The starting design is a 90-residue helical minibinder directed at a glyoxalase/bleomycin resistance protein from Pseudomonadota. Its second and third helices lie against a set of target strands and the loops around them. All structures and binding effects described here come from a prediction model, not from laboratory measurement.

Target sequence: MISHIGIYVENLKNSSEFYIPLLEAINWEVIIKNDFCVAMGKGNIPFFEIYTGKPASSPIHIAFECASKEEVKTFYNTALQLNASDNGKPGYRDYFPDYYSSFVIDQNGHNLEGLYFGK

Starting binder sequence: GFIRSKEELLARAEELKNELMDIVARLRDGEFASNAEWDAVVEEFNEKVNQQVAVASELRANYGIDEPFDSLHEVMPMPLEIVRRYYASQ

This is the structural model for those sequences.
């Protein structure tokens, strides 16, 4: 299992104004926040980290595990309110049984997925 | 003038790095009676990082020197892991 994920952004303030409200909408919390990095997670354990620095040259794909279909919808709608682009409306996918997800493209071009396994 | 010398800024960056590592050692090795006590030291850490970022930014903007930012990138995984382990142990 991945212990944690770090991404690099040129403007930490701008990225924080996107990622913090997005992940708080699915009940994540800010654990570390300073002028160099922001670290967020659940249960006070930081998992998603944003660093001031040179971004990756290519987009990445990240799936955030949601607790329910409603959280997948909340993730998607919150991302759109924060000016992400639609990349897949909330719904069941044909990939696997009980695969419910949504996709958005953030301001860095990353494909962000809200994902729930269940009925 | 208003722009601090390269040598003054580099000396300040080294001082801040040492102070930052002292705070990290307190987080790693200290005994904390409460999460409030822990959180206060984490806030000291955040404030020291902010001071280092300000000096690092001045060095980059005025002299094209990236070393203090490179040093922050090298160091930062350690305090993040200490924070992660503290809360996982609660």

On helix 2, binder N46, V49, N50 and V53 meet the target's N34, D35 and F36. From helix 3, F69, L72, H73 and M76 also gather around F36. Further along, binder L80, V83, R84 and Y87 reach a patch that includes target H4, I32, N44, P46 and E49. Each candidate is built on the best design so far, called the reference, and compared with it.

## Candidate 1: helices 2 and 3

N50P+M76Q+R84L scores far below the reference. The model cannot place this binder reliably, so explanations rest on the old contacts. Proline cannot reproduce N50's hydrogen bond to the target's D35 backbone, glutamine brings polarity beside target F36, and leucine cannot form R84's salt bridge with target E49.

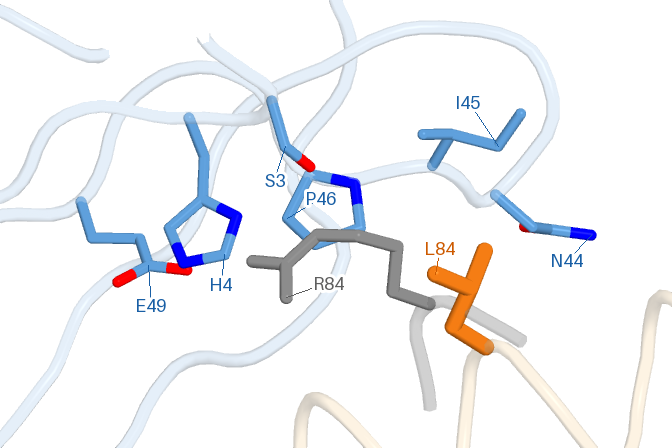
R84L near target H4, P46 and E49, with the old side chain gray, the new one orange and target residues blue. Each close-up shows one of several predicted models, with close polar atoms joined by dashes; the text counts only contacts that most of the models share.

## Candidate 2: positions 49, 72 and 73

V49P+L72A+H73N is predicted to bind much worse, again with no dependable binding position. Alanine offers target F36 less surface than L72, asparagine removes the ring that lay against target Y8, and proline may distort helix 2.

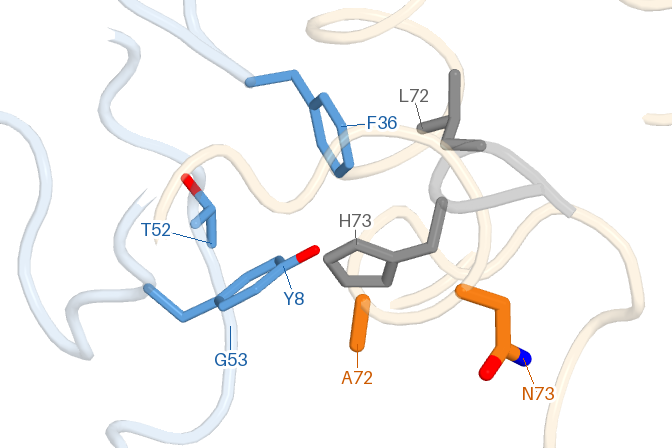
H73N and L72A, laid onto the earlier pose, with target Y8, F36 and T52.

## Candidate 3: two acids

N46D+H73E scores below the reference. Binder D46 keeps the hydrogen bond to target N34. E73 still touches target F36 but loses Y8 and the hydrogen bond to the T52 backbone, making it the likelier cause.

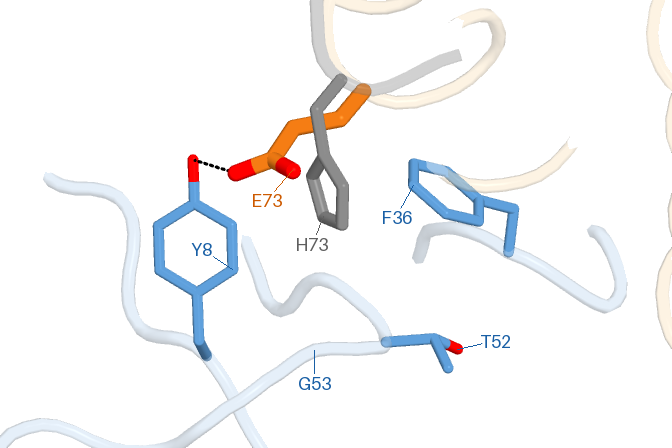
H73E with target Y8, F36 and T52.

## Candidate 4: positions 84 and 87

With R84H+Y87N, the score falls far below the reference. Arginine bonded to target H4, the P46 backbone and E49, whereas the shorter histidine only grazes I45. Binder N87 trades tyrosine's packing against target N44 for a hydrogen bond, apparently too little to compensate.

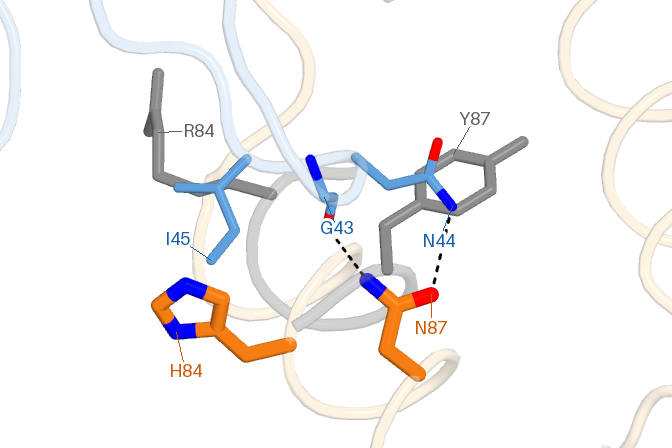
R84H and Y87N near target G43, N44 and I45, with the old binder laid onto the new pose.

## Candidate 5: within helix 3

L72D+E81P is predicted to bind far worse, and its placement is uncertain. Aspartate puts a charge where leucine covered target F36. Binder E81 only brushed target H4, but a proline there could disrupt the helix's backbone hydrogen bonds.

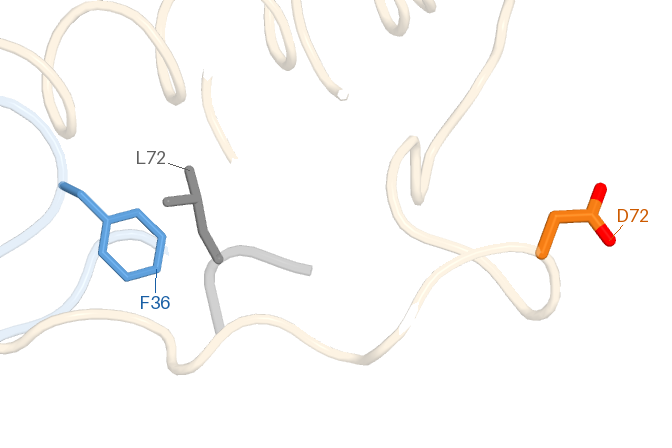
L72D, laid onto the earlier pose, beside target F36.

## Candidate 6: positions 46, 49 and 84

N46Y+V49E+R84Q lands far below the reference, without a trustworthy pose. The first two changes replace the binder's compact contacts with target N34 by a bulky ring and an acid. The third removes the positive charge that paired with target E49.

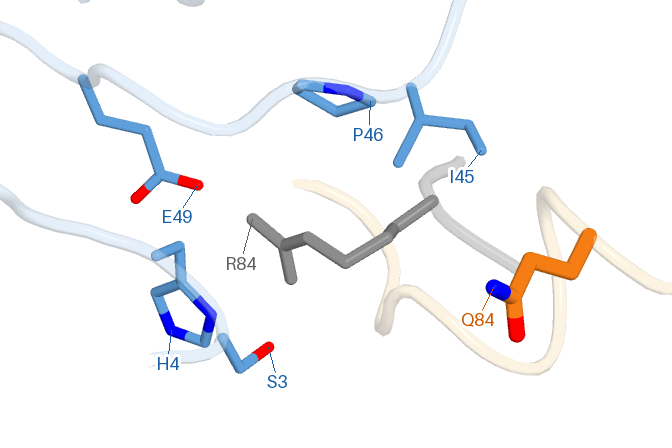
R84Q, laid onto the earlier pose, with target H4, P46 and E49.

## Candidate 7: helices 1 and 2

R26Y+E47K scores about level with the reference and is not kept. Neither position makes lasting contact with the target before or after, which probably explains why even a charge reversal passes unnoticed.

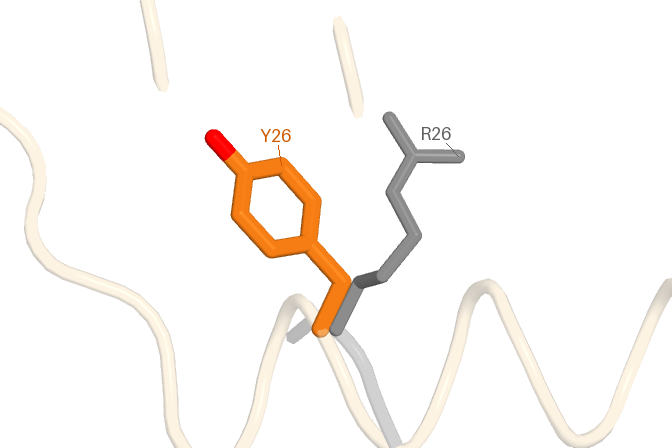
R26Y, with no target residue close enough to draw.

## Candidate 8: positions 46 and 83

For N46Y+V83M, predicted binding is much worse and the model finds no convincing placement. Tyrosine may fit poorly where asparagine bonded to target N34, and flexible methionine may not sit as valine did against target I32 and P46. N46Y has now appeared in two large drops, though never alone.

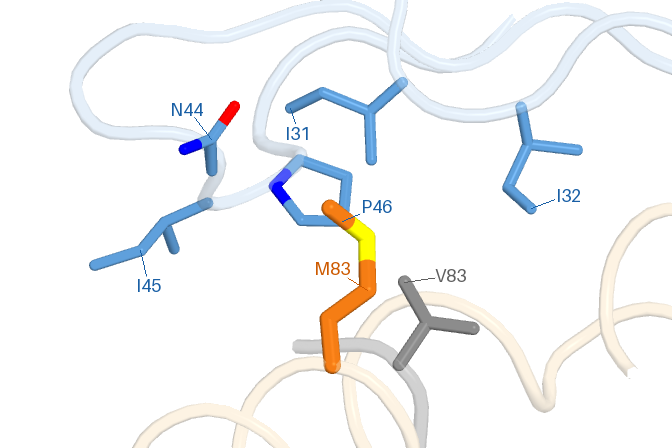
V83M, laid onto the earlier pose, near target I31, I32 and P46.

## Candidate 9: positions 49 and 76

V49N+M76D scores far below the reference and yields no reliable pose. Both changes turn nonpolar contacts polar. Binder M76 lay against target F36, C37 and Y51, where a short, charged aspartate would probably give up water without finding a partner.

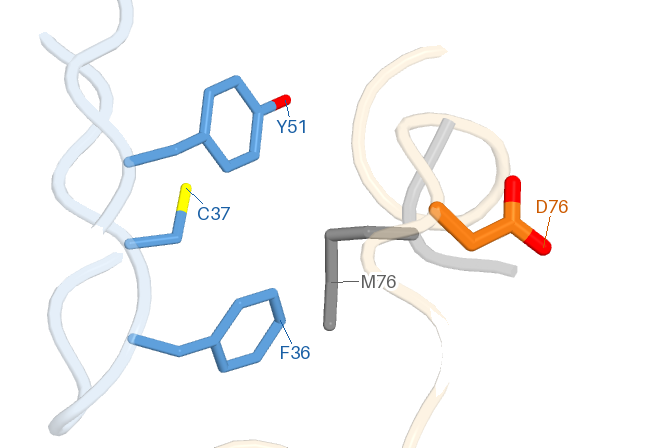
M76D with target F36, C37 and Y51.

## Candidate 10: positions 2, 50 and 78

F2Y+N50D+M78E is predicted to bind better and becomes the reference. Binder D50 retains the hydrogen bond to the target's D35 backbone, although two negative charges now sit close together. Positions 2 and 78 make no steady target contact, so the contacts do not explain the gain.

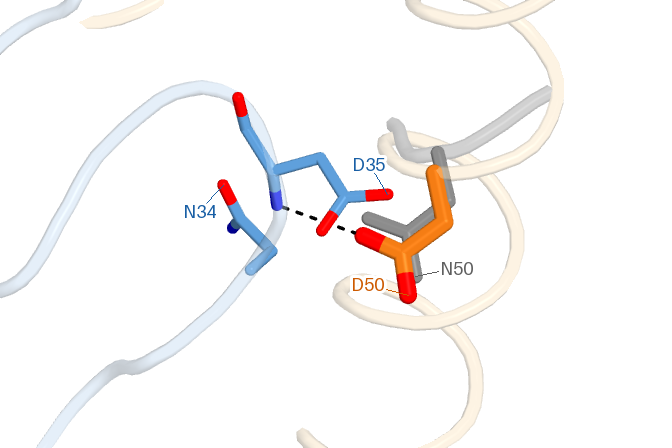
N50D beside target N34 and D35.

## Candidate 11: positions 38 and 77

W38F+P77G scores above the reference, and both changes carry forward. Neither residue holds on to the target directly. Elsewhere, binder V42 picks up target I32 and L80 picks up Y51, while V83 loses I32. A smaller ring and one less helical proline may let the helices settle differently.

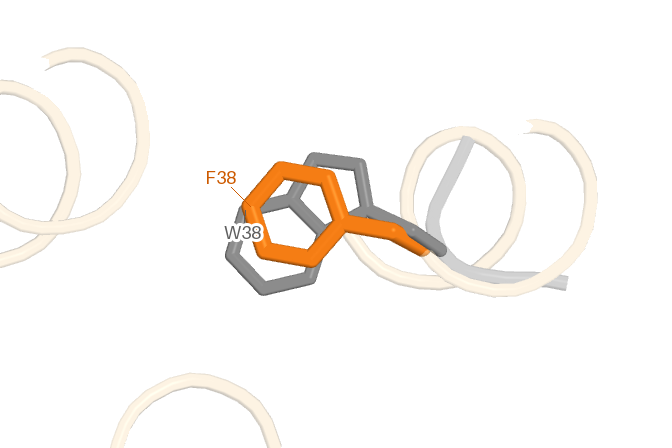
W38F, with no target residue within drawing range.

## Candidate 12: positions 84 and 88

R84Q+A88N is predicted to bind far worse. Glutamine rests against target I45, without arginine's salt bridge to E49 or hydrogen bond to the P46 backbone. Position 88 is marginal before and after, so losing arginine's reach and charge is the likelier explanation.

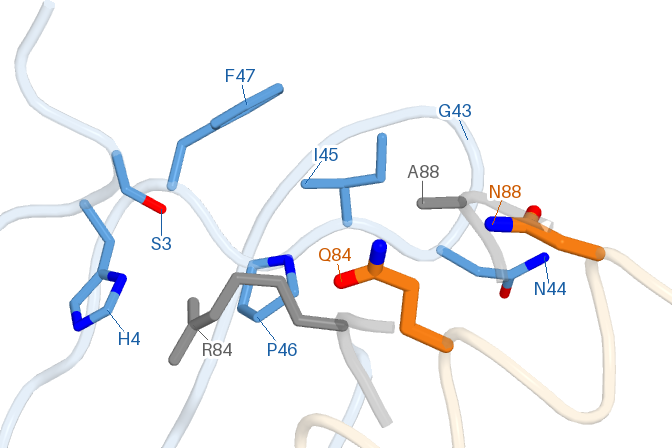
R84Q and A88N near target H4, G43, I45 and P46.

## Candidate 13: positions 49, 72 and 80

V49Y+L72R+L80I drops far below the reference, leaving the binding position unresolved. Tyrosine adds bulk at target N34, and arginine brings charge to F36. Isoleucine branches closer to the backbone than leucine, which could alter the fit against target I32, E49 and Y51.

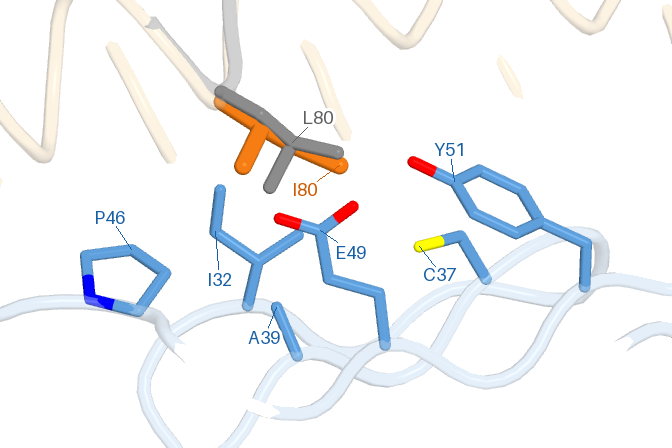
L80I with target I32, E49 and Y51.

## Candidate 14: along helix 3

L72F+L80Q+R84F scores below the reference. Binder F72 still meets target F36, though F69 loses it. Q80 hydrogen-bonds to target E49, and F84 lies along N44, I45 and P46. These contacts may partly offset the missing salt bridge, but the candidate is not kept.

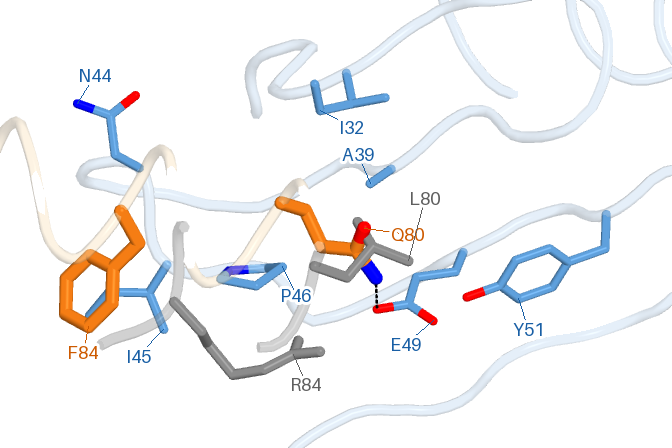
L80Q and R84F with target I32, N44, I45, P46 and E49.

## Candidate 15: positions 75 and 79

V75I+P79L is predicted to bind better and takes over as the reference. Binder I75 stays off the interface, but L79 reaches target I32, a nonpolar partner that proline did not engage. Binder H73 now bonds to target Y8 instead of T52 and touches Y51, while R84 regains its bond to H4. The new leucine contact and a more regular helix could both contribute.

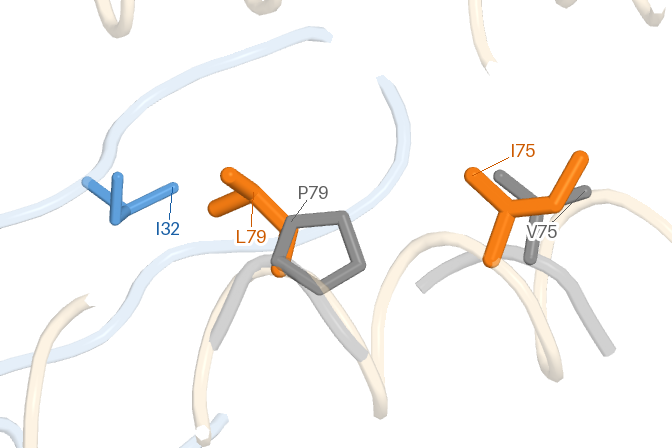
P79L and V75I with target I32.

## Candidate 16: positions 53 and 76

V53L+M76Q scores below the reference. Binder L53 keeps valine's contacts with target D35 and F36. Q76 gains a hydrogen bond to target N34 but loses Y51, suggesting that methionine's nonpolar surface suits this aromatic neighbourhood better.

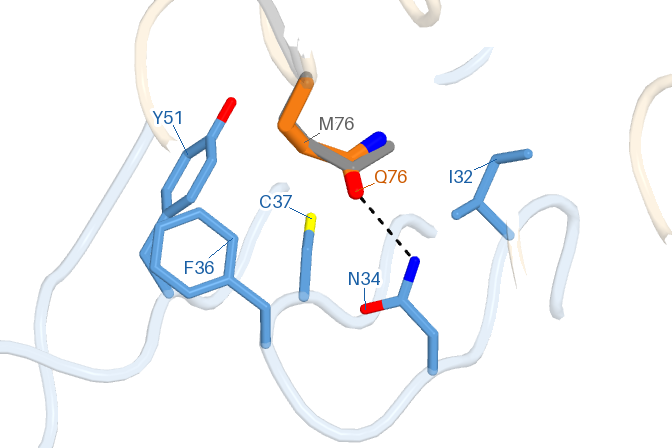
M76Q with target N34, F36, C37 and Y51.

## Candidate 17: positions 73 and 83

H73N+V83Y leaves predicted binding essentially unchanged, so the reference stays. Binder N73 preserves the hydrogen bond to target Y8 but loses Y51. Y83 adds target I31 and I32, while L79 loses I32. Gains and losses may cancel, and in this setting H73N is tolerated.

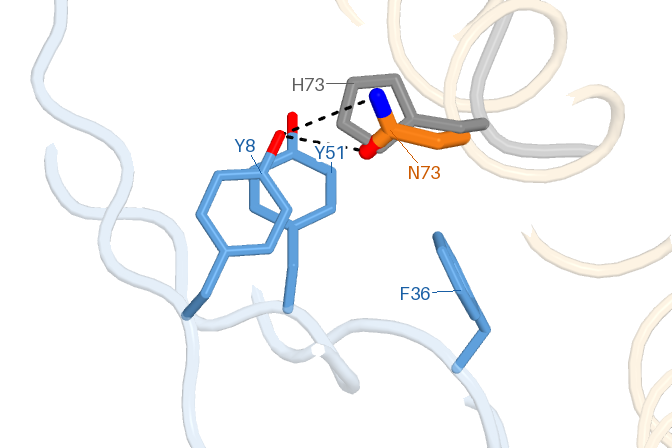
H73N with target Y8, F36 and Y51.

## Candidate 18: positions 49, 50 and 72

V49I+D50E+L72F is predicted to bind much worse. Binder I49 and F72 keep their partners, but the longer E50 loses the bond to the target's D35 backbone while staying near its charge. Binder V53 and F69 both slip off target F36, suggesting that these larger side chains disturb a close fit.

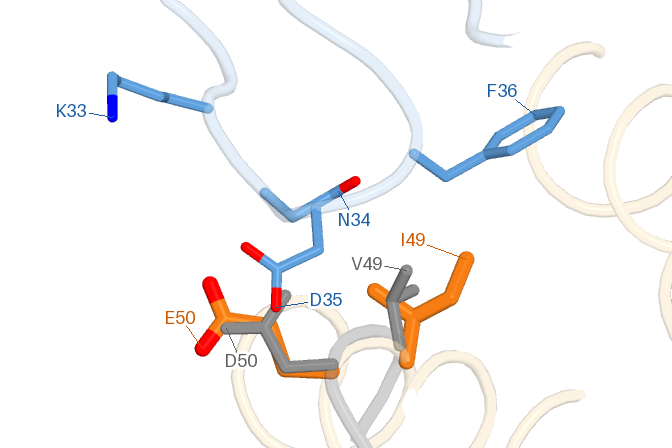
D50E and V49I near target N34, D35 and F36.

## What the target wants

The best design is candidate 15, combining F2Y+W38F+N50D+V75I+P77G+M78E+P79L. It scores far above the start, and its interface is modelled with confidence.

Final binder sequence: GYIRSKEELLARAEELKNELMDIVARLRDGEFASNAEFDAVVEEFNEKVDQQVAVASELRANYGIDEPFDSLHEIMGELLEIVRRYYASQ

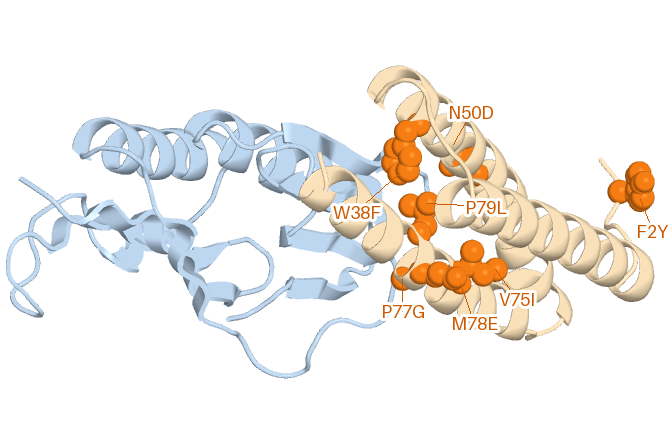
The final complex, with the target pale blue, the binder pale orange and side chains that differ from the start as orange spheres.

The predictions favor a nonpolar cradle for target F36, built from binder V53, F69, L72 and M76. Beside it, position 73 does best with a hydrogen-bonding side chain that reaches target Y8, such as histidine or possibly asparagine. The target's N34 and D35 suit compact partners: asparagine at binder 46, valine at 49, and aspartate or asparagine at 50 to bond with the backbone.

Further along, the predictions favor leucines at binder 79 and 80 against target I32, valine or possibly tyrosine at 83 against P46, and Y87 against N44. Arginine is preferred at 84, where it links target H4, P46 and E49, and every candidate replacing it scores lower.

Because changes always came in groups, these preferences are inferences. They argue against new prolines in the contacting helices, charged residues at binder 72, polar ones at 76, and extra bulk at 46, 49 or 50. Each improved candidate keeps the chemistry of the main contacts and includes changes off the interface, and two remove an existing proline from helix 3.